The target is a nuclear transport factor 2 family protein from Ilumatobacter sp.

Target sequence: MAGDAHDTITRFWEIQDRGDYAPLADLFADDAQVVDPVYGTFTGGEAIAGFFTMMNTEMAKVGATFRLVDLAGDDEAAWAQWEVTTTDGRPPRQGVGVYRVSNGRLTYYKDYMNA

Starting minibinder sequence: MDLYDKYKDKKEEKKKLIKEKKKIEKEVKEDEEEAIKKGIGYDDPEFNKKLEKKMNKFFKILKKLEKLN

Predicted complex (target, then binder):
Amino acid sequence: MAGDAHDTITRFWEIQDRGDYAPLADLFADDAQVVDPVYGTFTGGEAIAGFFTMMNTEMAKVGATFRLVDLAGDDEAAWAQWEVTTTDGRPPRQGVGVYRVSNGRLTYYKDYMNA
Amino acid sequence: MDLYDKYKDKKEEKKKLIKEKKKIEKEVKEDEEEAIKKGIGYDDPEFNKKLEKKMNKFFKILKKLEKLN
């Protein structure tokens, strides 16, 4: 049975697949937090919007494409296994995003990526 | 070893790895549920360290599964 976090992350990946990161910020609560393994921690709606706008620029530099491999979740938390490929000759990298949702909005999002 | 034995061994190893993968997913979910009850975020040092260990195990399993395909 699906839940709020599962459904929210399904939308997250649908929006991301359109090729523009900036709208992802709209899924987050005003007091949410994003933790990125490369760029650090972003707290609050303004910082998170800046992060996703920056992601458009940074991912374009390396021709990055993210592919959703697996998605699991319930009402409160979700998990997305993904793979990123780039056009700069690097091998594909695998990752996991962990997410928390409250009142239909993302409150936490943390990405992990292997070496 | 003949082809049937290789197929059977590969199938059994894959099944074991998928079971281990699902166990880690469940453990992470339980850790997150506990953290939510305590108001603890992903940047909490002790929670972060715990998740890092489980993510490392998870990624090792993914690598092994990839080699079996």
């Amino acid at each position: 049975m699906a839940g709020d976090a599962h459904d929210t992350i399904t939308r997250f990946w649908e929006i991301q697949d359109r090729g523009d990161y900036a709208p992802l910020a709209d899924l987050f609560a005003d007091d949410a937090q994003v933790v990125d393994p490369v760029y650090g921690t972003f707290t609050g709606g303004e910082a998170i919007a800046g992060f996703f706008t920056m992601m458009n620029t940074e991912m374009a530099k390396v021709g990055a494409t993210f592919r959703l491999v697996d998605l699991a979740g319930d009402d409160e938390a979700a998990w997305a296994q993904w793979e990123v490929t780039t056009t700069d000759g690097r091998p594909p990298r695998q990752g996991v995003g962990v997410y928390r949702v409250s009142n239909g909005r993302l409150t936490y999002y943390k990405d992990y990526m292997n070496a | 070893m003949d082809l049937y034995d290789k197929y059977k061994d590969k199938k059994e190893e894959k099944k074991k790895l998928i079971k281990e993968k699902k166990k880690i997913e469940k453990e992470v979910k339980e850790d997150e549920e506990e953290a939510i009850k305590k108001g603890i975020g992903y940047d909490d040092p002790e929670f972060n360290k715990k998740l890092e260990k489980k993510m490392n195990k998870f990624f090792k399993i993914l690598k092994k599964l990839e080699k079996l395909n």

All structures and changes in binding described here are computational predictions, and none has been checked by measurement.

## Mutant 1: K29I

The replacement K29I, in the binder's first helix, gives a much higher predicted affinity than the starting design. The lysine forms a salt bridge with target D74, a loop residue, whereas isoleucine rests against A72 and W79 on the target's strands. Nearby, binder E25 gains contact with target A72, and binder V28 and E32 with target V98, although binder Y42 loses its contact with V98 and a hydrogen bond to the target backbone. Burying a nonpolar side chain against this patch is probably worth more than an exposed ion pair. This mutant becomes the current lead.

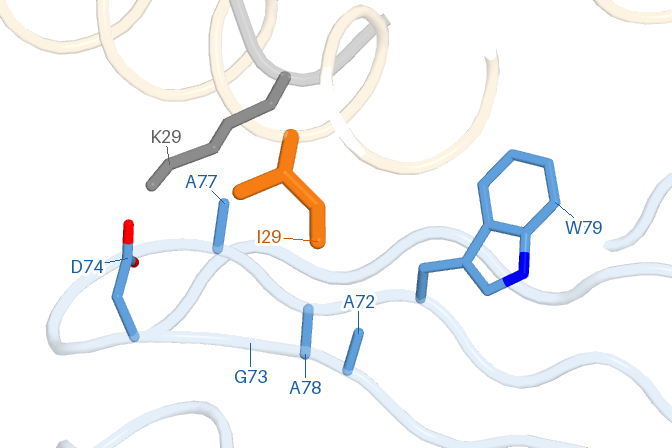
K29I beside target A72, D74 and W79, with the old side chain in gray, the new one in orange and target residues in blue. These views use one predicted model apiece and draw its polar contacts as dashes; the text counts only contacts that most of the models share.

## Mutant 2: K21D

With K21D, earlier in the same helix, the design is far inferior to the current lead by the score. The lysine donates a hydrogen bond to target Q81, while the aspartate mutant cannot be placed reliably on the target. Aspartate is shorter, cannot donate that bond and brings negative charge near target D70, any of which may contribute.

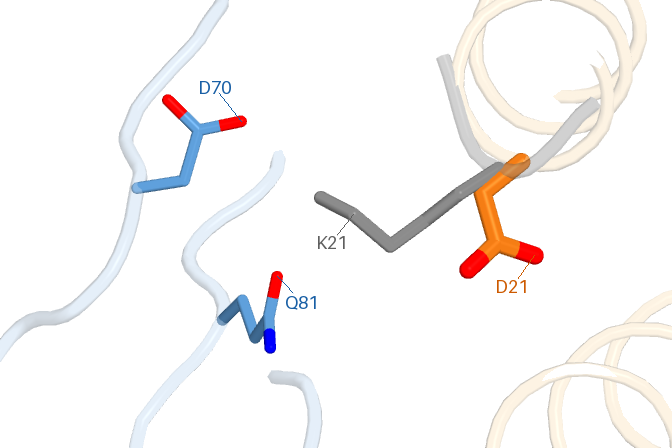
K21D overlaid on the earlier design's pose, with target D70 and Q81.

## Mutant 3: F58S

Predicted affinity falls sharply when the second helix carries F58S. The phenylalanine lies across target W79, Q81 and V96, and with serine the model finds no dependable binding arrangement. A small hydroxyl-bearing side chain cannot cover the same surface, which suggests that the ring is a hydrophobic anchor.

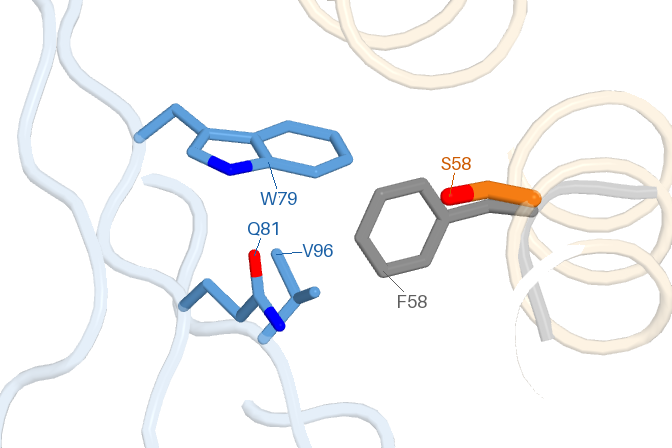
F58S overlaid on the earlier design's pose, with target W79, Q81 and V96.

## Mutant 4: K21R

The first-helix replacement K21R leaves the design far inferior by the score. As with aspartate, the position of the binder becomes uncertain, so nothing can be said about what succeeds the lysine's hydrogen bond to target Q81. Arginine preserves the positive charge, so charge alone is evidently insufficient. The site may depend on lysine's particular reach and compact amino group.

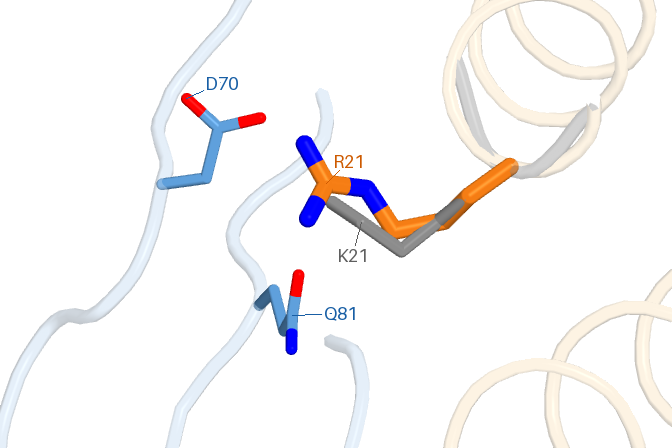
K21R overlaid on the earlier design's pose, with target D70 and Q81.

## Mutant 5: I29W

Placing I29W in the first helix gives a much lower predicted affinity than the current lead. Isoleucine meets target A72 and W79. Tryptophan keeps W79 but leaves A72, spreading over G73, A77 and A78. Binder E25 also parts from target A72, and binder V28 from target V98. Taken with the lysine result, this suggests a site for a nonpolar group of moderate size, where a broad ring disturbs the fit of its neighbours.

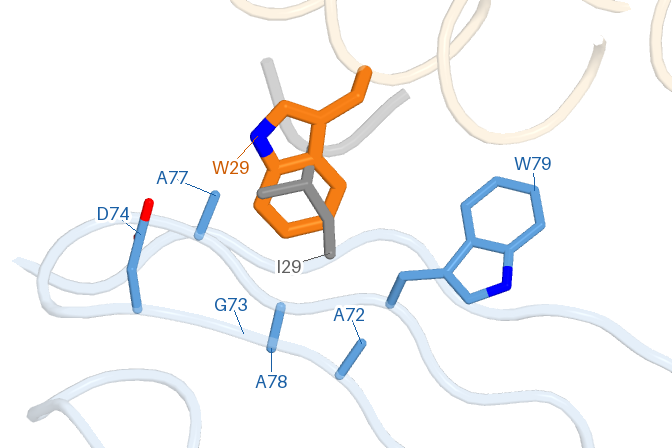
I29W among target A72, G73, A77, A78 and W79.

## Mutant 6: F47D

By the score, F47D in the second helix is far inferior. The phenylalanine only grazes target R100, and aspartate has no lasting contact with the target, yet the binder shifts. Binder E32 and E33 find new partners, while the salt bridge from binder K22 to target D70 disappears, along with first-helix contacts to target A72 and V98. The ring may support the binder's own structure, a role that a small charged group would fill poorly.

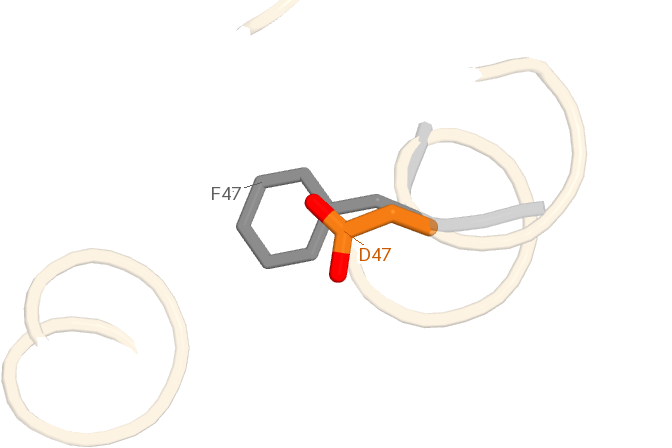
F47D with the old binder overlaid on the new pose, and no target residue near enough to be drawn.

## Mutant 7: E33K

With the first-helix replacement E33K, predicted affinity is higher than that of the current lead. The glutamate sits close to target D74, negative charge beside negative charge. Lysine lies against that aspartate and forms a salt bridge with it. Turning repulsion into attraction plausibly accounts for the gain, even though binder E30 now approaches D74 and binder V28 loses contact with target V98. This mutant, carrying both K29I and E33K, becomes the current lead.

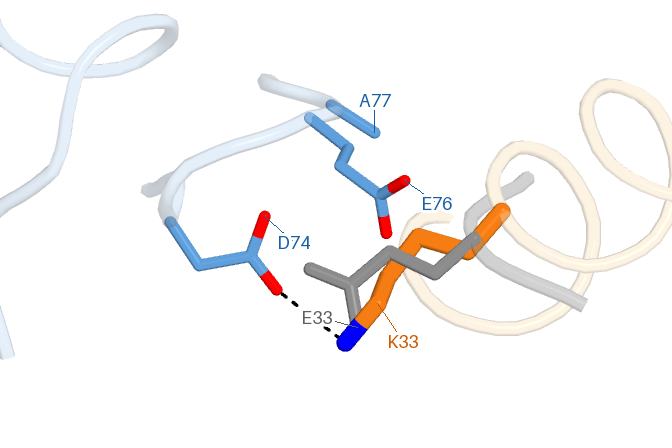
E33K beside target D74, E76 and A77.

## Mutant 8: E25A

The mutant with E25A in the first helix is inferior by the score. The glutamate is unfavorably close to target D70, but it also leans on target A72 and W79. Alanine removes the like charge and retains only W79. Binder M55 loses its own contact with W79, while binder I29 and E32 reach target A78 and A77. The lost packing around the tryptophan seems to outweigh the electrostatic relief.

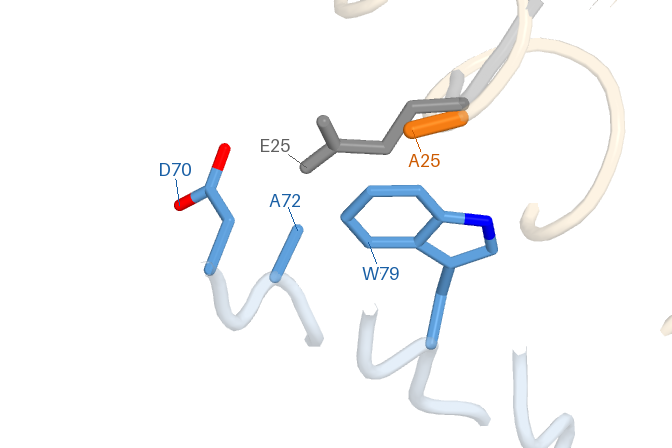
E25A with target D70, A72 and W79.

## Mutant 9: E52D

Predicted affinity is essentially unchanged by E52D in the second helix. Glutamate makes only marginal contact with target Y112, whereas the shorter aspartate sits against the tyrosine and accepts a hydrogen bond from it. Binder E32 also gains contact with target R100. The new bond may do little more than replace bonds to water, and the current lead keeps E52.

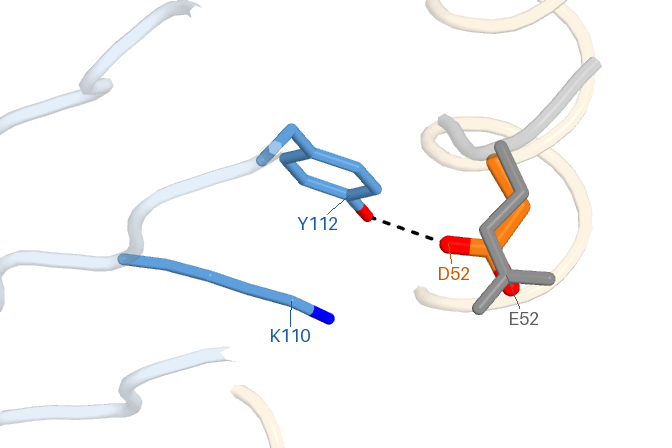
E52D near target K110 and Y112.

## Mutant 10: F47R

The second-helix replacement F47R lowers predicted affinity. Where phenylalanine skims target R100, arginine brings a like charge close to it while touching target Y108. Binder V28 regains target V98, but binder Y42 loses target V35. Repulsion could contribute, although aspartate is also unfavorable here, so loss of the ring is the more likely common cause.

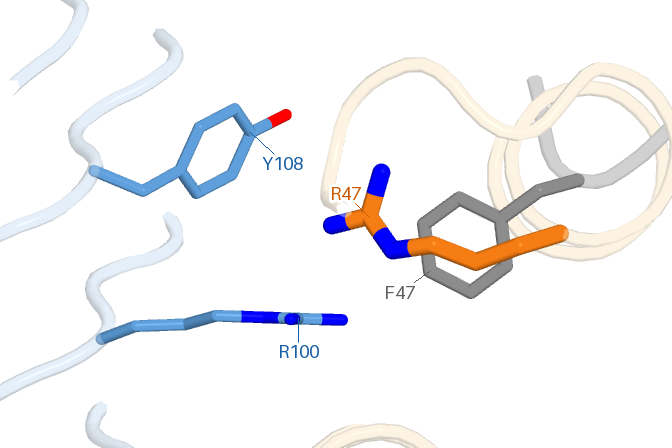
F47R with target R100 and Y108.

## Mutant 11: I36V

With I36V, late in the first helix, the design is inferior by the score. Isoleucine spans target E76 and R100, while valine, one carbon smaller, reaches only R100. Binder Y42 and L51 also lose target V35 and Y112, respectively, despite new contacts for binder V28 and E32. Isoleucine's extra reach appears to help seat this end of the binder.

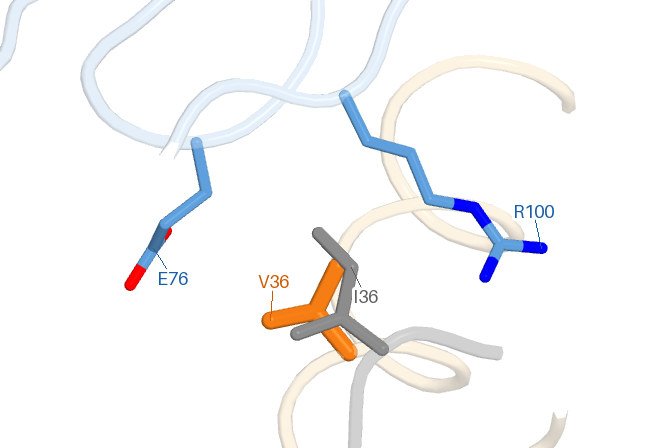
I36V with target E76 and R100.

## Mutant 12: I36Y

Predicted affinity is lower with I36Y at the same position. Tyrosine gives up the isoleucine's contacts with target E76 and R100, and instead touches and hydrogen-bonds to target S102. Binder K33 picks up target E76 and A77, but binder L51 again separates from target Y112. Since both a smaller and a larger residue lose these E76 and Y112 contacts, isoleucine's shape probably matters more than an added polar bond.

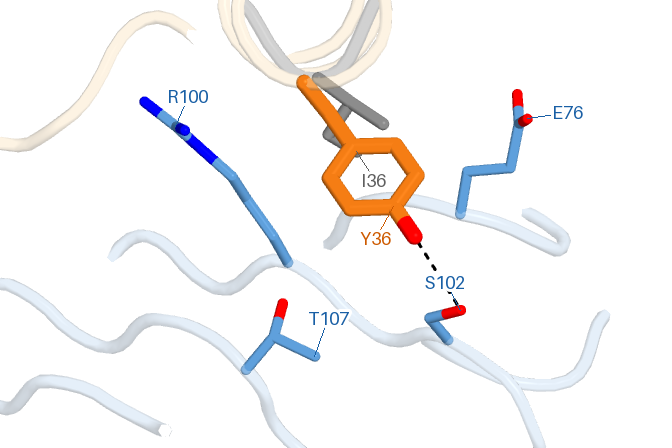
I36Y among target E76, R100, S102 and T107.

## Mutant 13: A35G

The first-helix replacement A35G is about level with the current lead by the score. Alanine and glycine alike only brush target R100. Glycine generally makes a helix less stable, but no penalty is apparent here, and the methyl group seems to add little to the interface. The current lead retains A35.

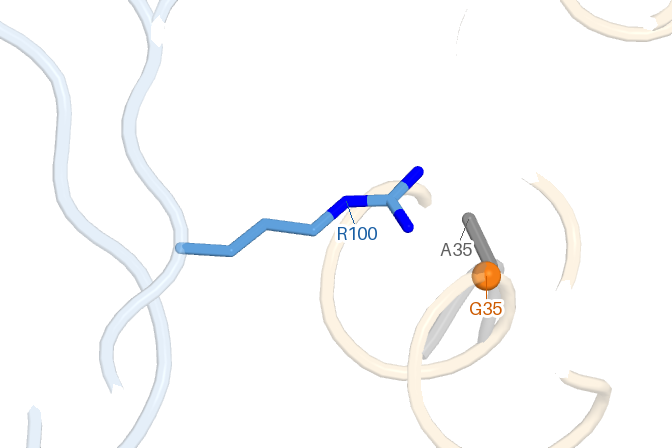
A35G near target R100.

## Mutant 14: F47V

For F47V in the second helix, predicted affinity is lower. The phenylalanine's faint contact with target R100 gives way to no steady contact at all, while binder V28 gains target V98. These small changes do not explain the result. Acidic, basic and small nonpolar replacements all fare worse here, consistent with a structural role for the large ring.

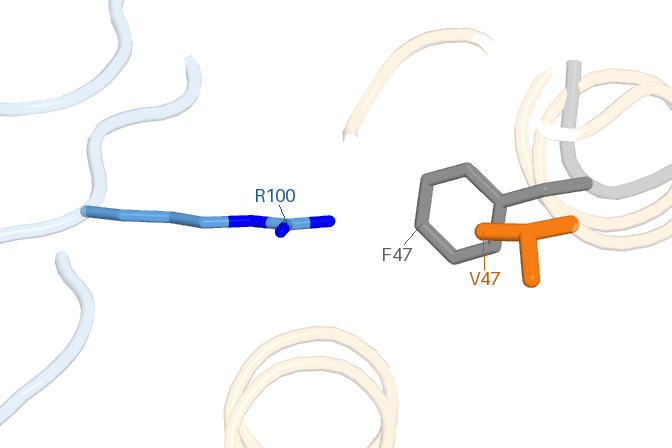
F47V near target R100.

## Mutant 15: V28I

The design with V28I in the first helix is far inferior by the score. Valine rests on target W79, whereas isoleucine leaves it and only just reaches target V98. Binder E25 and I29 both lose target A72, with I29 gaining A78, and binder M55 loses W79. The space beside the tryptophan appears so closely fitted that one extra carbon unsettles both helices.

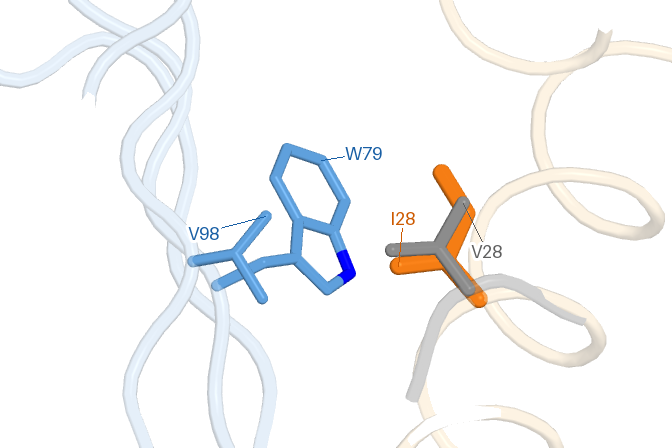
V28I with target W79 and V98.

## Mutant 16: Y42W

In the loop between the binder's helices, Y42W leaves predicted affinity about the same. Tyrosine lies against target Q33, V35 and T41, with a backbone hydrogen bond to Q33. Tryptophan covers the same residues and adds target Y108, but lacks that bond. The gain and loss may cancel, and the current lead keeps Y42.

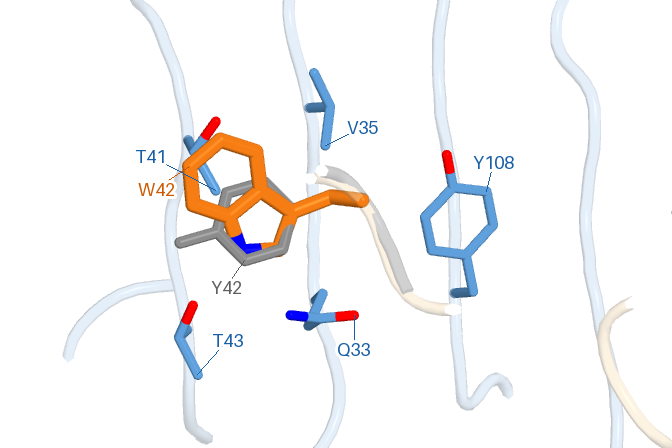
Y42W among target Q33, V35, T41, T43 and Y108.

## Mutant 17: E52F

With E52F in the second helix, predicted affinity is much lower. Glutamate scarcely reaches target Y112, while phenylalanine contacts target Q94, G95, V96, Y112, M113 and N114 in a different binding pose. Much of that surface belongs to binder F59 in the current lead. The new ring therefore seems to compete with an existing anchor and favor a poorer arrangement overall.

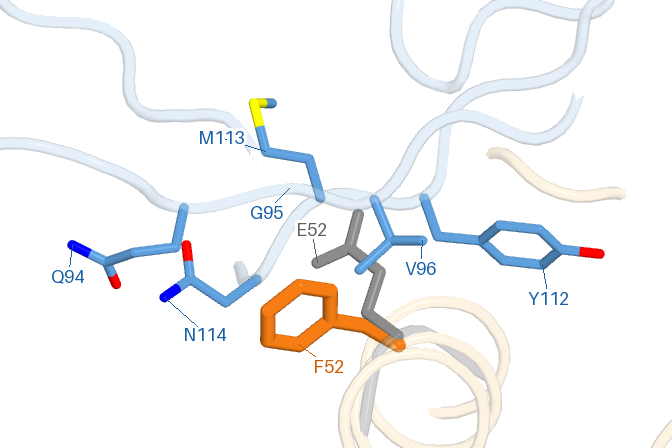
E52F with the old binder overlaid on the new pose, beside target Q94, G95, V96, Y112, M113 and N114.

## What the predictions favor

The best design is mutant 7, which carries K29I and E33K. It is far superior to the starting design by the score, and its interface is modelled with confidence.

Final sequence: MDLYDKYKDKKEEKKKLIKEKKKIEKEVIEDEKEAIKKGIGYDDPEFNKKLEKKMNKFFKILKKLEKLN

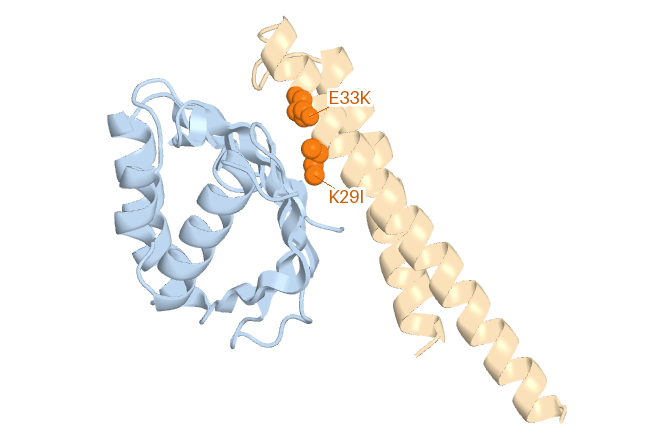
The final complex, with the target in pale blue, the binder in pale orange and the side chains that differ from the start as orange spheres.

The predictions favor closely fitted nonpolar side chains over the target's strands, centered on W79. In the binder's first helix this means valine at 28, isoleucine at 29 and enough length at 25 to reach target A72. In the second, F58 supplies an aromatic anchor. Binder L51, M55, F59 and L62 extend the covered surface toward target Y112 and Q94, although their individual importance is untested.

Around this core, the favored binder residues are lysine at 21, lysine at 33 opposite target D74, and isoleucine at 36 between target E76 and R100. Phenylalanine is preferred at 47 despite its minimal contact with the target. Binder position 42 accepts tyrosine or tryptophan, 35 alanine or glycine, and 52 either acidic residue.

The changes to avoid in the binder are added bulk at 28, large rings at 29, 36 or 52, trimming at 25, 36 or 58, loss of the ring at 47, and negative charge at 33. Even conservative replacements can be costly at 21, 28 and 36, and extra contacts bring no predicted benefit when they displace the packing already in place.